User: What surface does this minibinder cover on its target, an antitermination protein?

Target: MRETKDILTAWKNTRILKRMGTEYPSKSAGIEGAPRDFDFRQYLTEEEAQIVDNAVLTLKADNVEHWAILTSFYLREISCSKQARILGKQTTEITKILLAAECFVRGHIIELFPKVA

Starting binder: SNLSPEEAEELEDREDLLYIVLLLIEGHADAIANSKLSPGKIAAFQRRMRRIQRLAASLPEEAEADKALFDRKIARVERRLDKLVKDFRAAQ

Predicted complex (target, then binder):
Amino acid sequence: MRETKDILTAWKNTRILKRMGTEYPSKSAGIEGAPRDFDFRQYLTEEEAQIVDNAVLTLKADNVEHWAILTSFYLREISCSKQARILGKQTTEITKILLAAECFVRGHIIELFPKVA
Amino acid sequence: SNLSPEEAEELEDREDLLYIVLLLIEGHADAIANSKLSPGKIAAFQRRMRRIQRLAASLPEEAEADKALFDRKIARVERRLDKLVKDFRAAQ
Repeated sequence: MRETKDILTAWKNTRILKRMGTEYPSKSAGIEGAPRDFDFRQYLTEEEAQIVDNAVLTLKADNVEHWAILTSFYLREISCSKQARILGKQTTEITKILLAAECFVRGHIIELFPKVA
Repeated sequence: SNLSPEEAEELEDREDLLYIVLLLIEGHADAIANSKLSPGKIAAFQRRMRRIQRLAASLPEEAEADKALFDRKIARVERRLDKLVKDFRAAQ
């Protein structure tokens, strides 16, 4: 199975694509003015995306703060340092929470995703 | 129509704050709707809702519509929490 951060990045790419209808983010100018190459391996299938959706919903039910931090980091791309400032916490506390949330998600998807060697 | 780098950063910071506050409101609404009754969870929900109110109050006055939206959503969550408290007391 791919690394958890790569799966969550692919999840974000897949959900942003669906949310915006037919337009890809890469059709607009990239952050640095260069579009990224489109690579289907940077996306999840809908079945995979639903597995991640369910894991993230389970995280929400378990710990709202952990869910909000993970969602803000991946779907809105809010840095850990900015989230720390907004929430009145230390950045190291946010990075520890993000890691814990990522491990939680991995634990809920590892048996459902196809195994790789 | 020209934003300084500082003005653009302030706008982005406001939008990021709005996003996080809305997530916290949604998450606590769902947690309250699905919660098992306990005095500890009720107290924790009450503290977290007051913290969310403080975050929402930090929005500038130009964001009045956003503040009104947050107040409405927070009030709905607080009504659900009051119902949990009532149901808990009735079950004793």

Reply: It covers a mostly helical surface, where hydrophobic target residues such as Val64, Trp67, Ala68, Ile78 and Ile86 lie alongside the basic Lys60, Arg76, Lys82 and Arg85. The binder meets it mainly through its first helix. All structures and changes in binding described here are predictions rather than measurements.

User: What happens when the binder takes the mutations L17K and Y19F?

Reply: Computed binding holds about level, so the start remains the working design. Lys17 rests against target Ile86 as leucine does, presumably through its hydrocarbon stem. Phe19 keeps tyrosine's contacts with target Ser72 and Arg76 and adds Thr71, suggesting that the hydroxyl is dispensable.

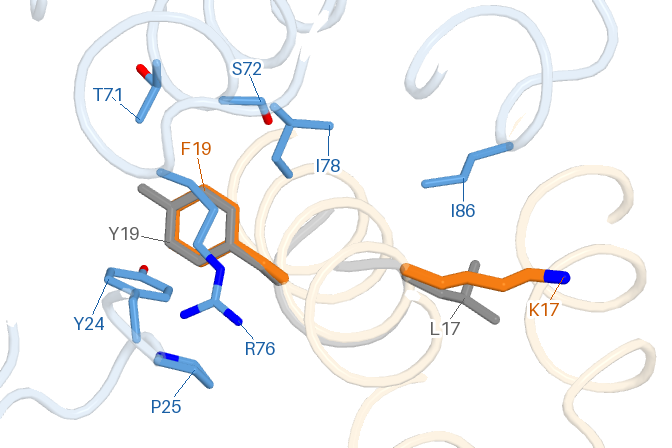
Y19F and L17K, with old side chains gray, new ones orange, and target residues including Thr71, Ser72, Arg76 and Ile86 blue. Throughout, dashed lines are the polar contacts of just the one model drawn; the text follows the consensus of the predictions, so the two can differ.

User: What about Y19Q with I20F?

Reply: Computed binding goes down. Gln19 keeps target Arg76 but loses Ser72, while Phe20 trades target Ile78 and Ile86 for Ala68, Ile69, Ser72 and Leu87. Binder Leu23 also leaves target Ala68 and Thr71, so the mutations may disturb neighbouring packing.

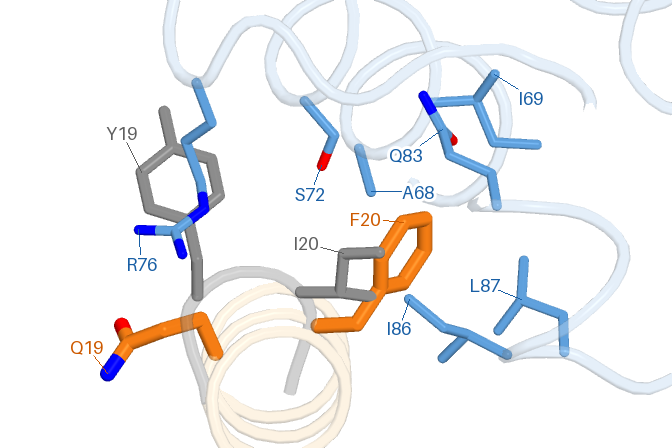
I20F and Y19Q with target Ala68, Ile69, Ser72, Arg76 and Leu87.

User: And D16F with L23F?

Reply: Computed binding goes down sharply. In the working design, Asp16 forms salt bridges with target Arg76 and Lys82, and Leu23 fits against target Trp67, Ala68 and Thr71. The mutant cannot be placed reliably on the target, so lost charge pairing and crowding are only possible explanations.

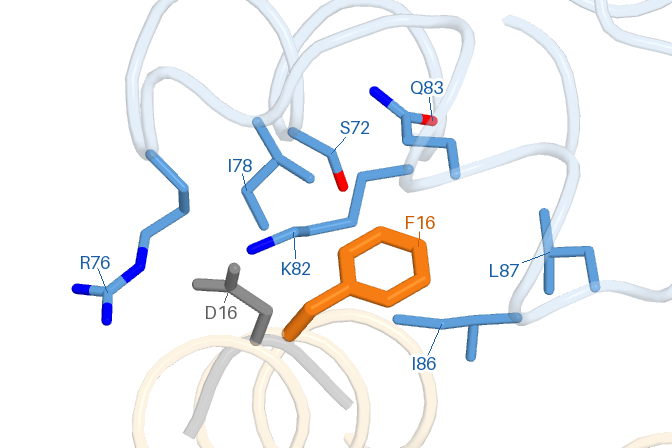
D16F with target Arg76, Ile78 and Lys82.

User: How does E15D with A31M fare?

Reply: Computed binding goes down. The shorter Asp15 loses glutamate's salt bridge to target Arg76, and binder Arg51 loses its hydrogen bond to the backbone of target Leu87. Met31 lies against target Val64, which alanine only grazes, but apparently does not compensate.

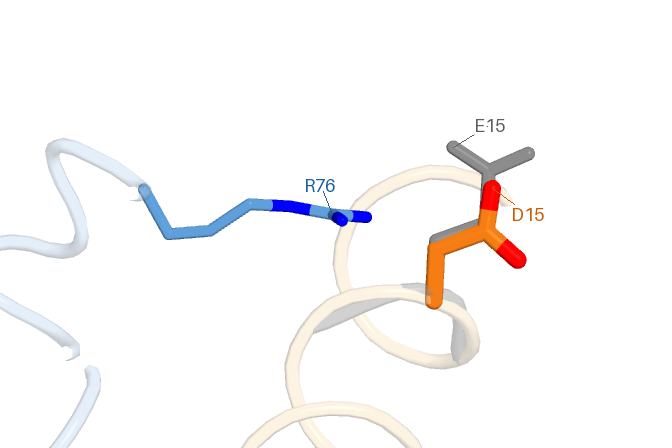
E15D with target Arg76.

User: What do D13W and I20L do?

Reply: Computed binding stays about the same. Trp13 replaces salt bridges to target Lys82 and Arg85 with packing against those residues and Ile86. Leu20 keeps target Ile86 and exchanges Ile78 for Ala68, Gln83 and Leu87. The new packing may offset the polar losses, which include binder Glu12's bridge to target Lys82.

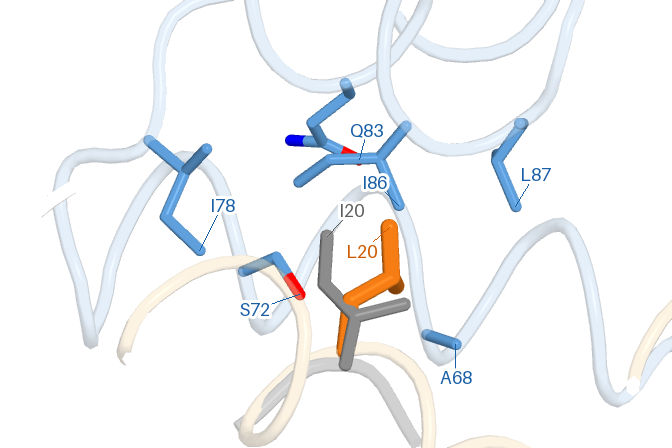
I20L with target Ala68, Ile78, Gln83, Ile86 and Leu87.

User: What about E12Y with Y19N?

Reply: Computed binding goes down a long way. Tyr12 gives up the bridge to target Lys82 and finds no lasting partner, while Asn19 keeps target Arg76 but loses Ser72. Binder Asp16's bridge to target Arg76 also goes. A new bridge from binder Arg48 to target Glu65 seems insufficient to repair this.

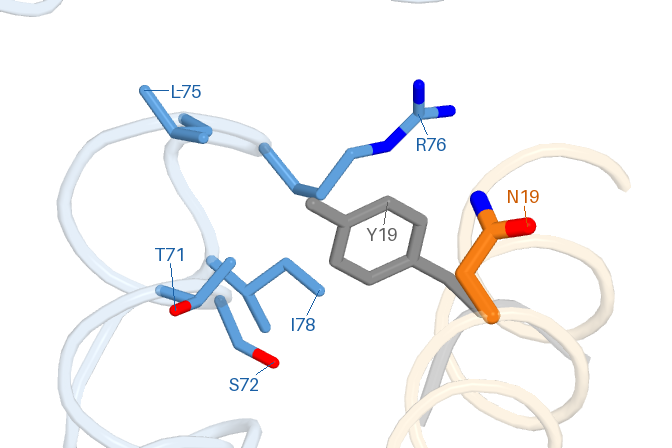
Y19N with target Thr71, Ser72, Leu75 and Arg76.

User: And D16N with K41E?

Reply: Computed binding goes up, and this mutant becomes the working design. The contacts do not explain it: Asn16 keeps target Ile78 but loses the bridges to Arg76 and Lys82, and position 41, in the binder's second helix, has no stable target contact before or after. Glu41 might suit the basic surface through longer-range electrostatics, but neither mutation is isolated.

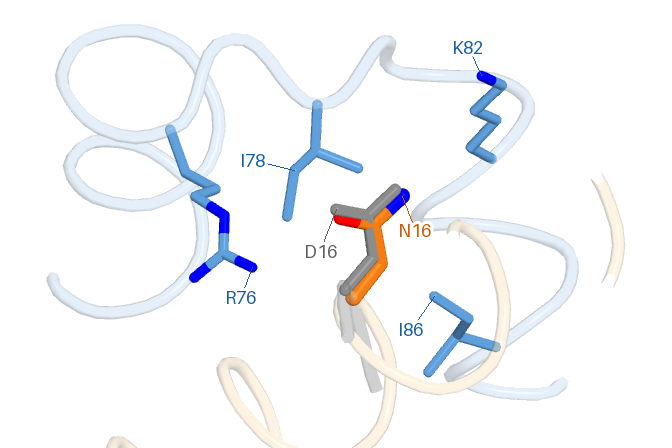
D16N with target Arg76, Ile78, Lys82 and Ile86.

User: From there, what do L17K and H28W do?

Reply: Computed binding goes down steeply. Lys17 still meets target Ile86, and Trp28 meets target Val64 as histidine does, so the contacts offer little explanation. L17K is tolerated alongside Y19F in the starting design, but with a different background and partner, that does not pin the loss on tryptophan.

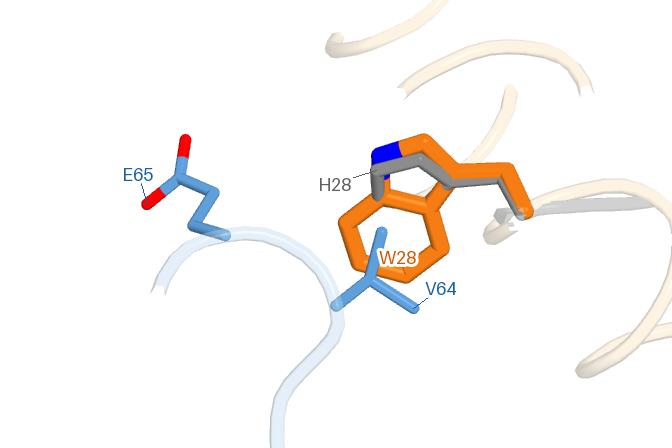
H28W with target Val64 and Glu65.

User: How about I20T with H28Y?

Reply: Again, computed binding goes down sharply. Thr20 keeps target Ile86 but loses Ile78, while Tyr28 retains the contact with target Val64. A smaller, polar side chain at binder position 20 plausibly covers this hydrophobic patch poorly, though tyrosine may contribute too.

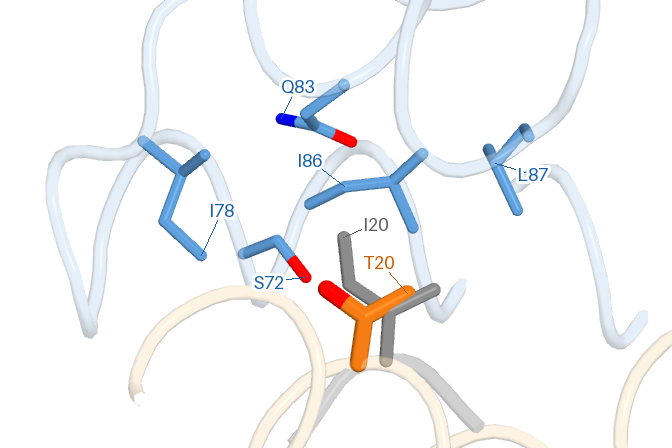
I20T with target Ile78, Ile86 and Leu87.

User: What follows from E12K and Y19L?

Reply: Computed binding goes down by a wide margin. Lys12 loses glutamate's bridge to target Lys82, whose charge it now shares. Leu19 touches target Arg76 but not Ser72, and binder Leu23 loses target Thr71. Binder Glu9 and Asp13 gain bridges to target Lys82, apparently without making up the difference.

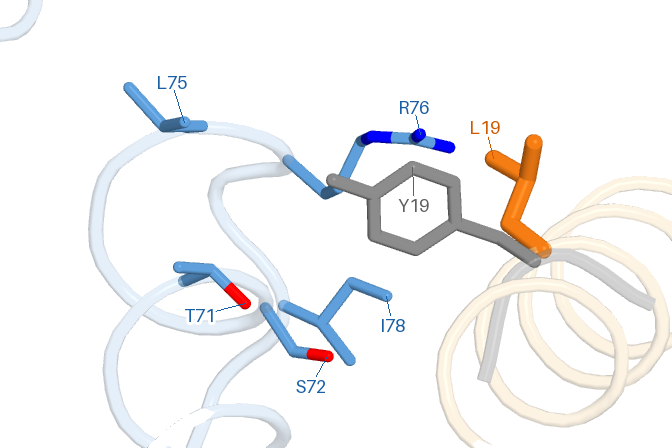
Y19L with target Thr71, Ser72, Leu75 and Arg76.

User: And Y19F with L23E?

Reply: Computed binding goes down heavily. Phe19 preserves the contacts with target Ser72 and Arg76. Glu23 stays against target Trp67, but swaps leucine's packing on Ala68 and Thr71 for hydrogen bonds to Thr71 and Ser72. Since Y19F is tolerated in an earlier mutant, the likelier cost is a charge in a largely nonpolar site.

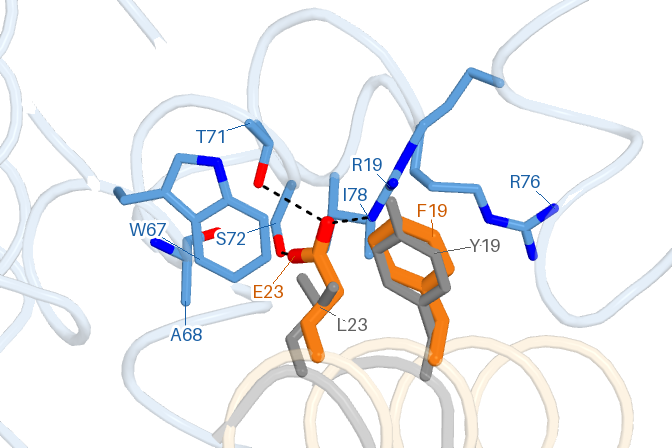
L23E and Y19F with target Trp67, Ala68, Thr71, Ser72 and Arg76.

User: What about E15K with R54K?

Reply: Computed binding goes down greatly. In this background binder position 15 only brushes target Arg76, whether glutamate or lysine, and position 54 has no persistent target contact either way. Binder Glu12 loses its bridge to target Lys82. Repulsion between the new Lys15 and the basic surface is a possible cause.

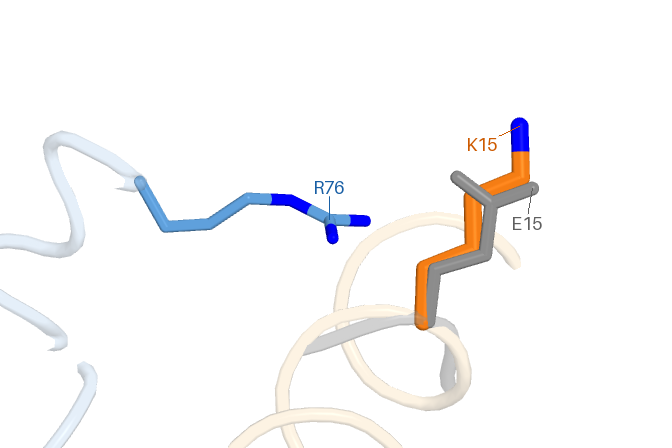
E15K with target Arg76.

User: How does E15A with I20V compare?

Reply: Here too, computed binding goes down steeply. Ala15 removes an acid close to target Arg76, the smaller Val20 keeps target Ile86 but trades Ile78 for Leu87, and binder Asp13 loses its bridge to target Arg85. Reduced charge attraction and reduced hydrophobic bulk could both matter.

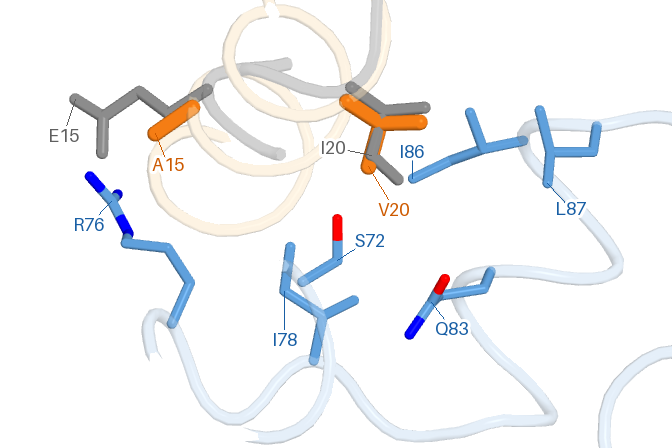
I20V and E15A with target Arg76, Ile78, Ile86 and Leu87.

User: What happens with N16D and D82A?

Reply: Computed binding goes down. Asp16 regains the bridges to target Arg76 and Lys82 that asparagine lacks, so the contacts do not account for the decline. Binder position 82, in the third helix, has no regular target contact as either residue, though removing its acid might reduce overall attraction.

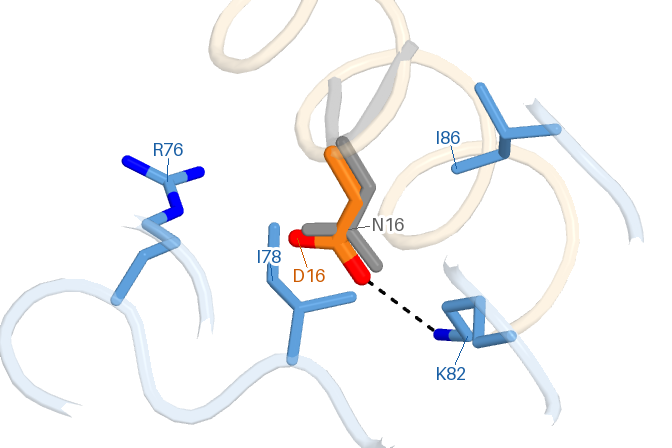
N16D with target Arg76, Ile78, Lys82 and Ile86.

User: And N16D with K67P?

Reply: Computed binding goes up, making this the working design, with K41E retained. Asp16 again bridges target Arg76 and Lys82, binder Asp13 gains target Lys82 and Ile86, and binder Ile20 gains target Ser72. Because the previous mutant shares N16D, the contrast points to binder positions 67 and 82. Neither lysine nor proline at 67 steadily touches the target, so any benefit may come through charge or the shape of the third helix.

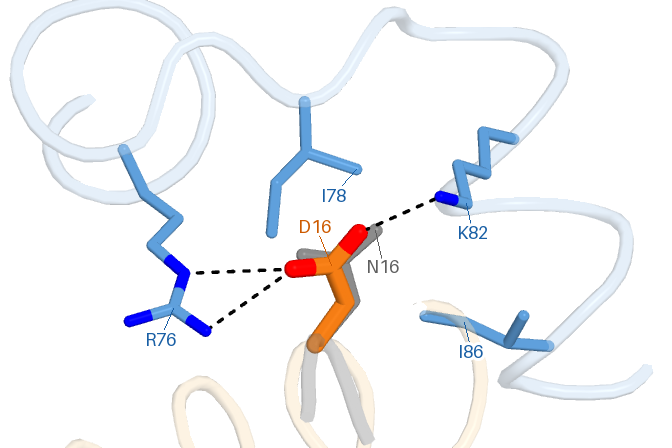
N16D alongside target Arg76, Ile78, Lys82 and Ile86.

User: On that design, what do L17V and H28W do?

Reply: Computed binding is essentially unchanged, and the working design stays. Val17 keeps target Ile86. Trp28 keeps target Val64 and replaces histidine's hydrogen bond to Glu65 with packing. Binder Glu15 gains a bridge to target Arg76, while binder Glu12 and Asp13 lose theirs to target Lys82 and Arg85, respectively. Tryptophan thus appears acceptable in this setting.

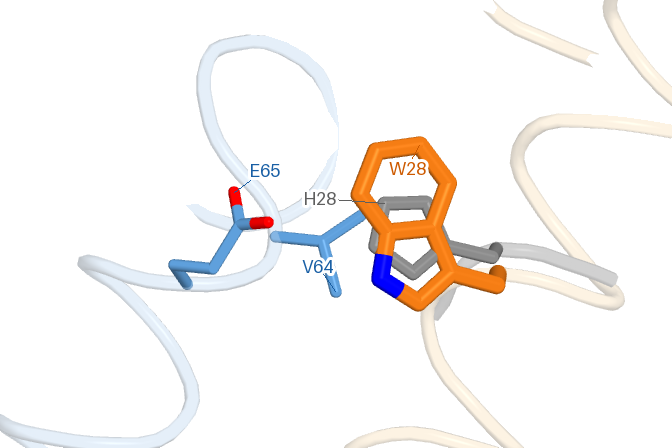
H28W alongside target Val64 and Glu65.

User: What about A43K with R89K?

Reply: Computed binding hardly moves, so neither mutation is kept. Binder position 43 has no settled target contact before or after. Lys89 only skims target Glu65, where arginine forms a salt bridge, which suggests that this bridge contributes little.

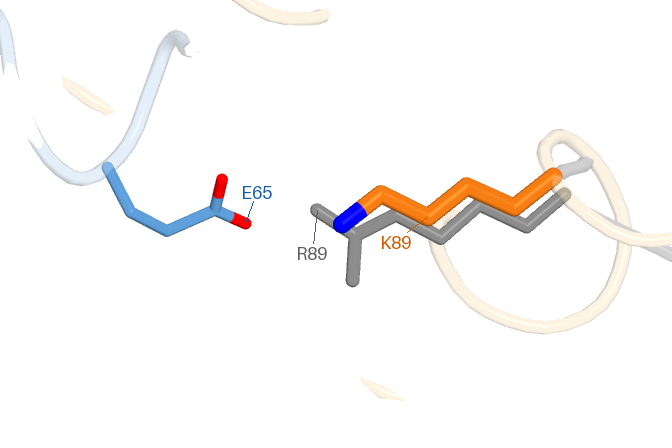
R89K with target Glu65.

User: Which design comes out best overall?

Reply: It is the one carrying K41E and K67P, with Asp16 restored: SNLSPEEAEELEDREDLLYIVLLLIEGHADAIANSKLSPGEIAAFQRRMRRIQRLAASLPEEAEADPALFDRKIARVERRLDKLVKDFRAAQ

Relative to the start, computed binding goes up greatly, and the interface is predicted with confidence. Neither changed residue makes a stable target contact, so their joint effect is presumably indirect.

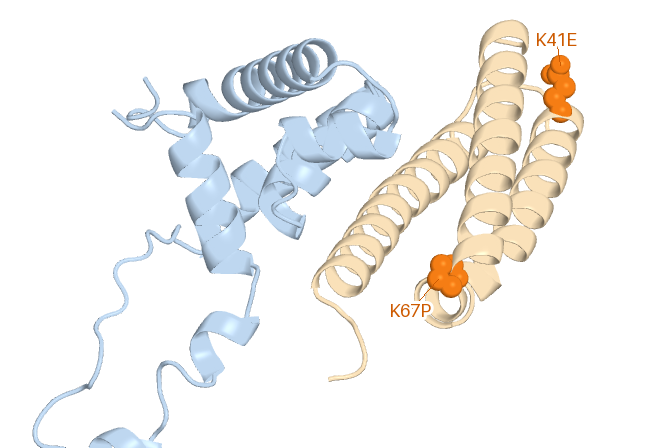
The whole final complex, with the target pale blue, the binder pale orange, and the side chains changed by K41E and K67P as orange spheres.

User: So what does this target want from a binder?

Reply: The predictions favor a helix with a hydrophobic middle and acidic flanks. Binder Ile20 covers target Ile78, Ile86 and Leu87, and binder Leu23 covers target Trp67, Ala68 and Thr71, with the binder's Leu17 and Leu24 alongside. Isoleucine or leucine appears to suit position 20, leucine position 23, and tyrosine or phenylalanine position 19, where the ring spans target Ser72 and Arg76.

Around that middle, binder Glu12, Asp13 and Asp16 pair with the target's Arg76, Lys82 and Arg85 cluster, while binder Glu26 and Asp30 pair with target Lys60. Individual bridges can be spared, as the Trp13 and Asn16 mutants suggest, but the predictions lean toward keeping Glu12 and Glu15 and toward a more negative binder overall.

Because the mutations come in pairs, the cautions for single positions are inferences. The predictions favor avoiding lysine at binder positions 12 and 15, nonaromatic residues at 19, smaller, polar or much bulkier residues at 20, and a charge or a large ring at 23.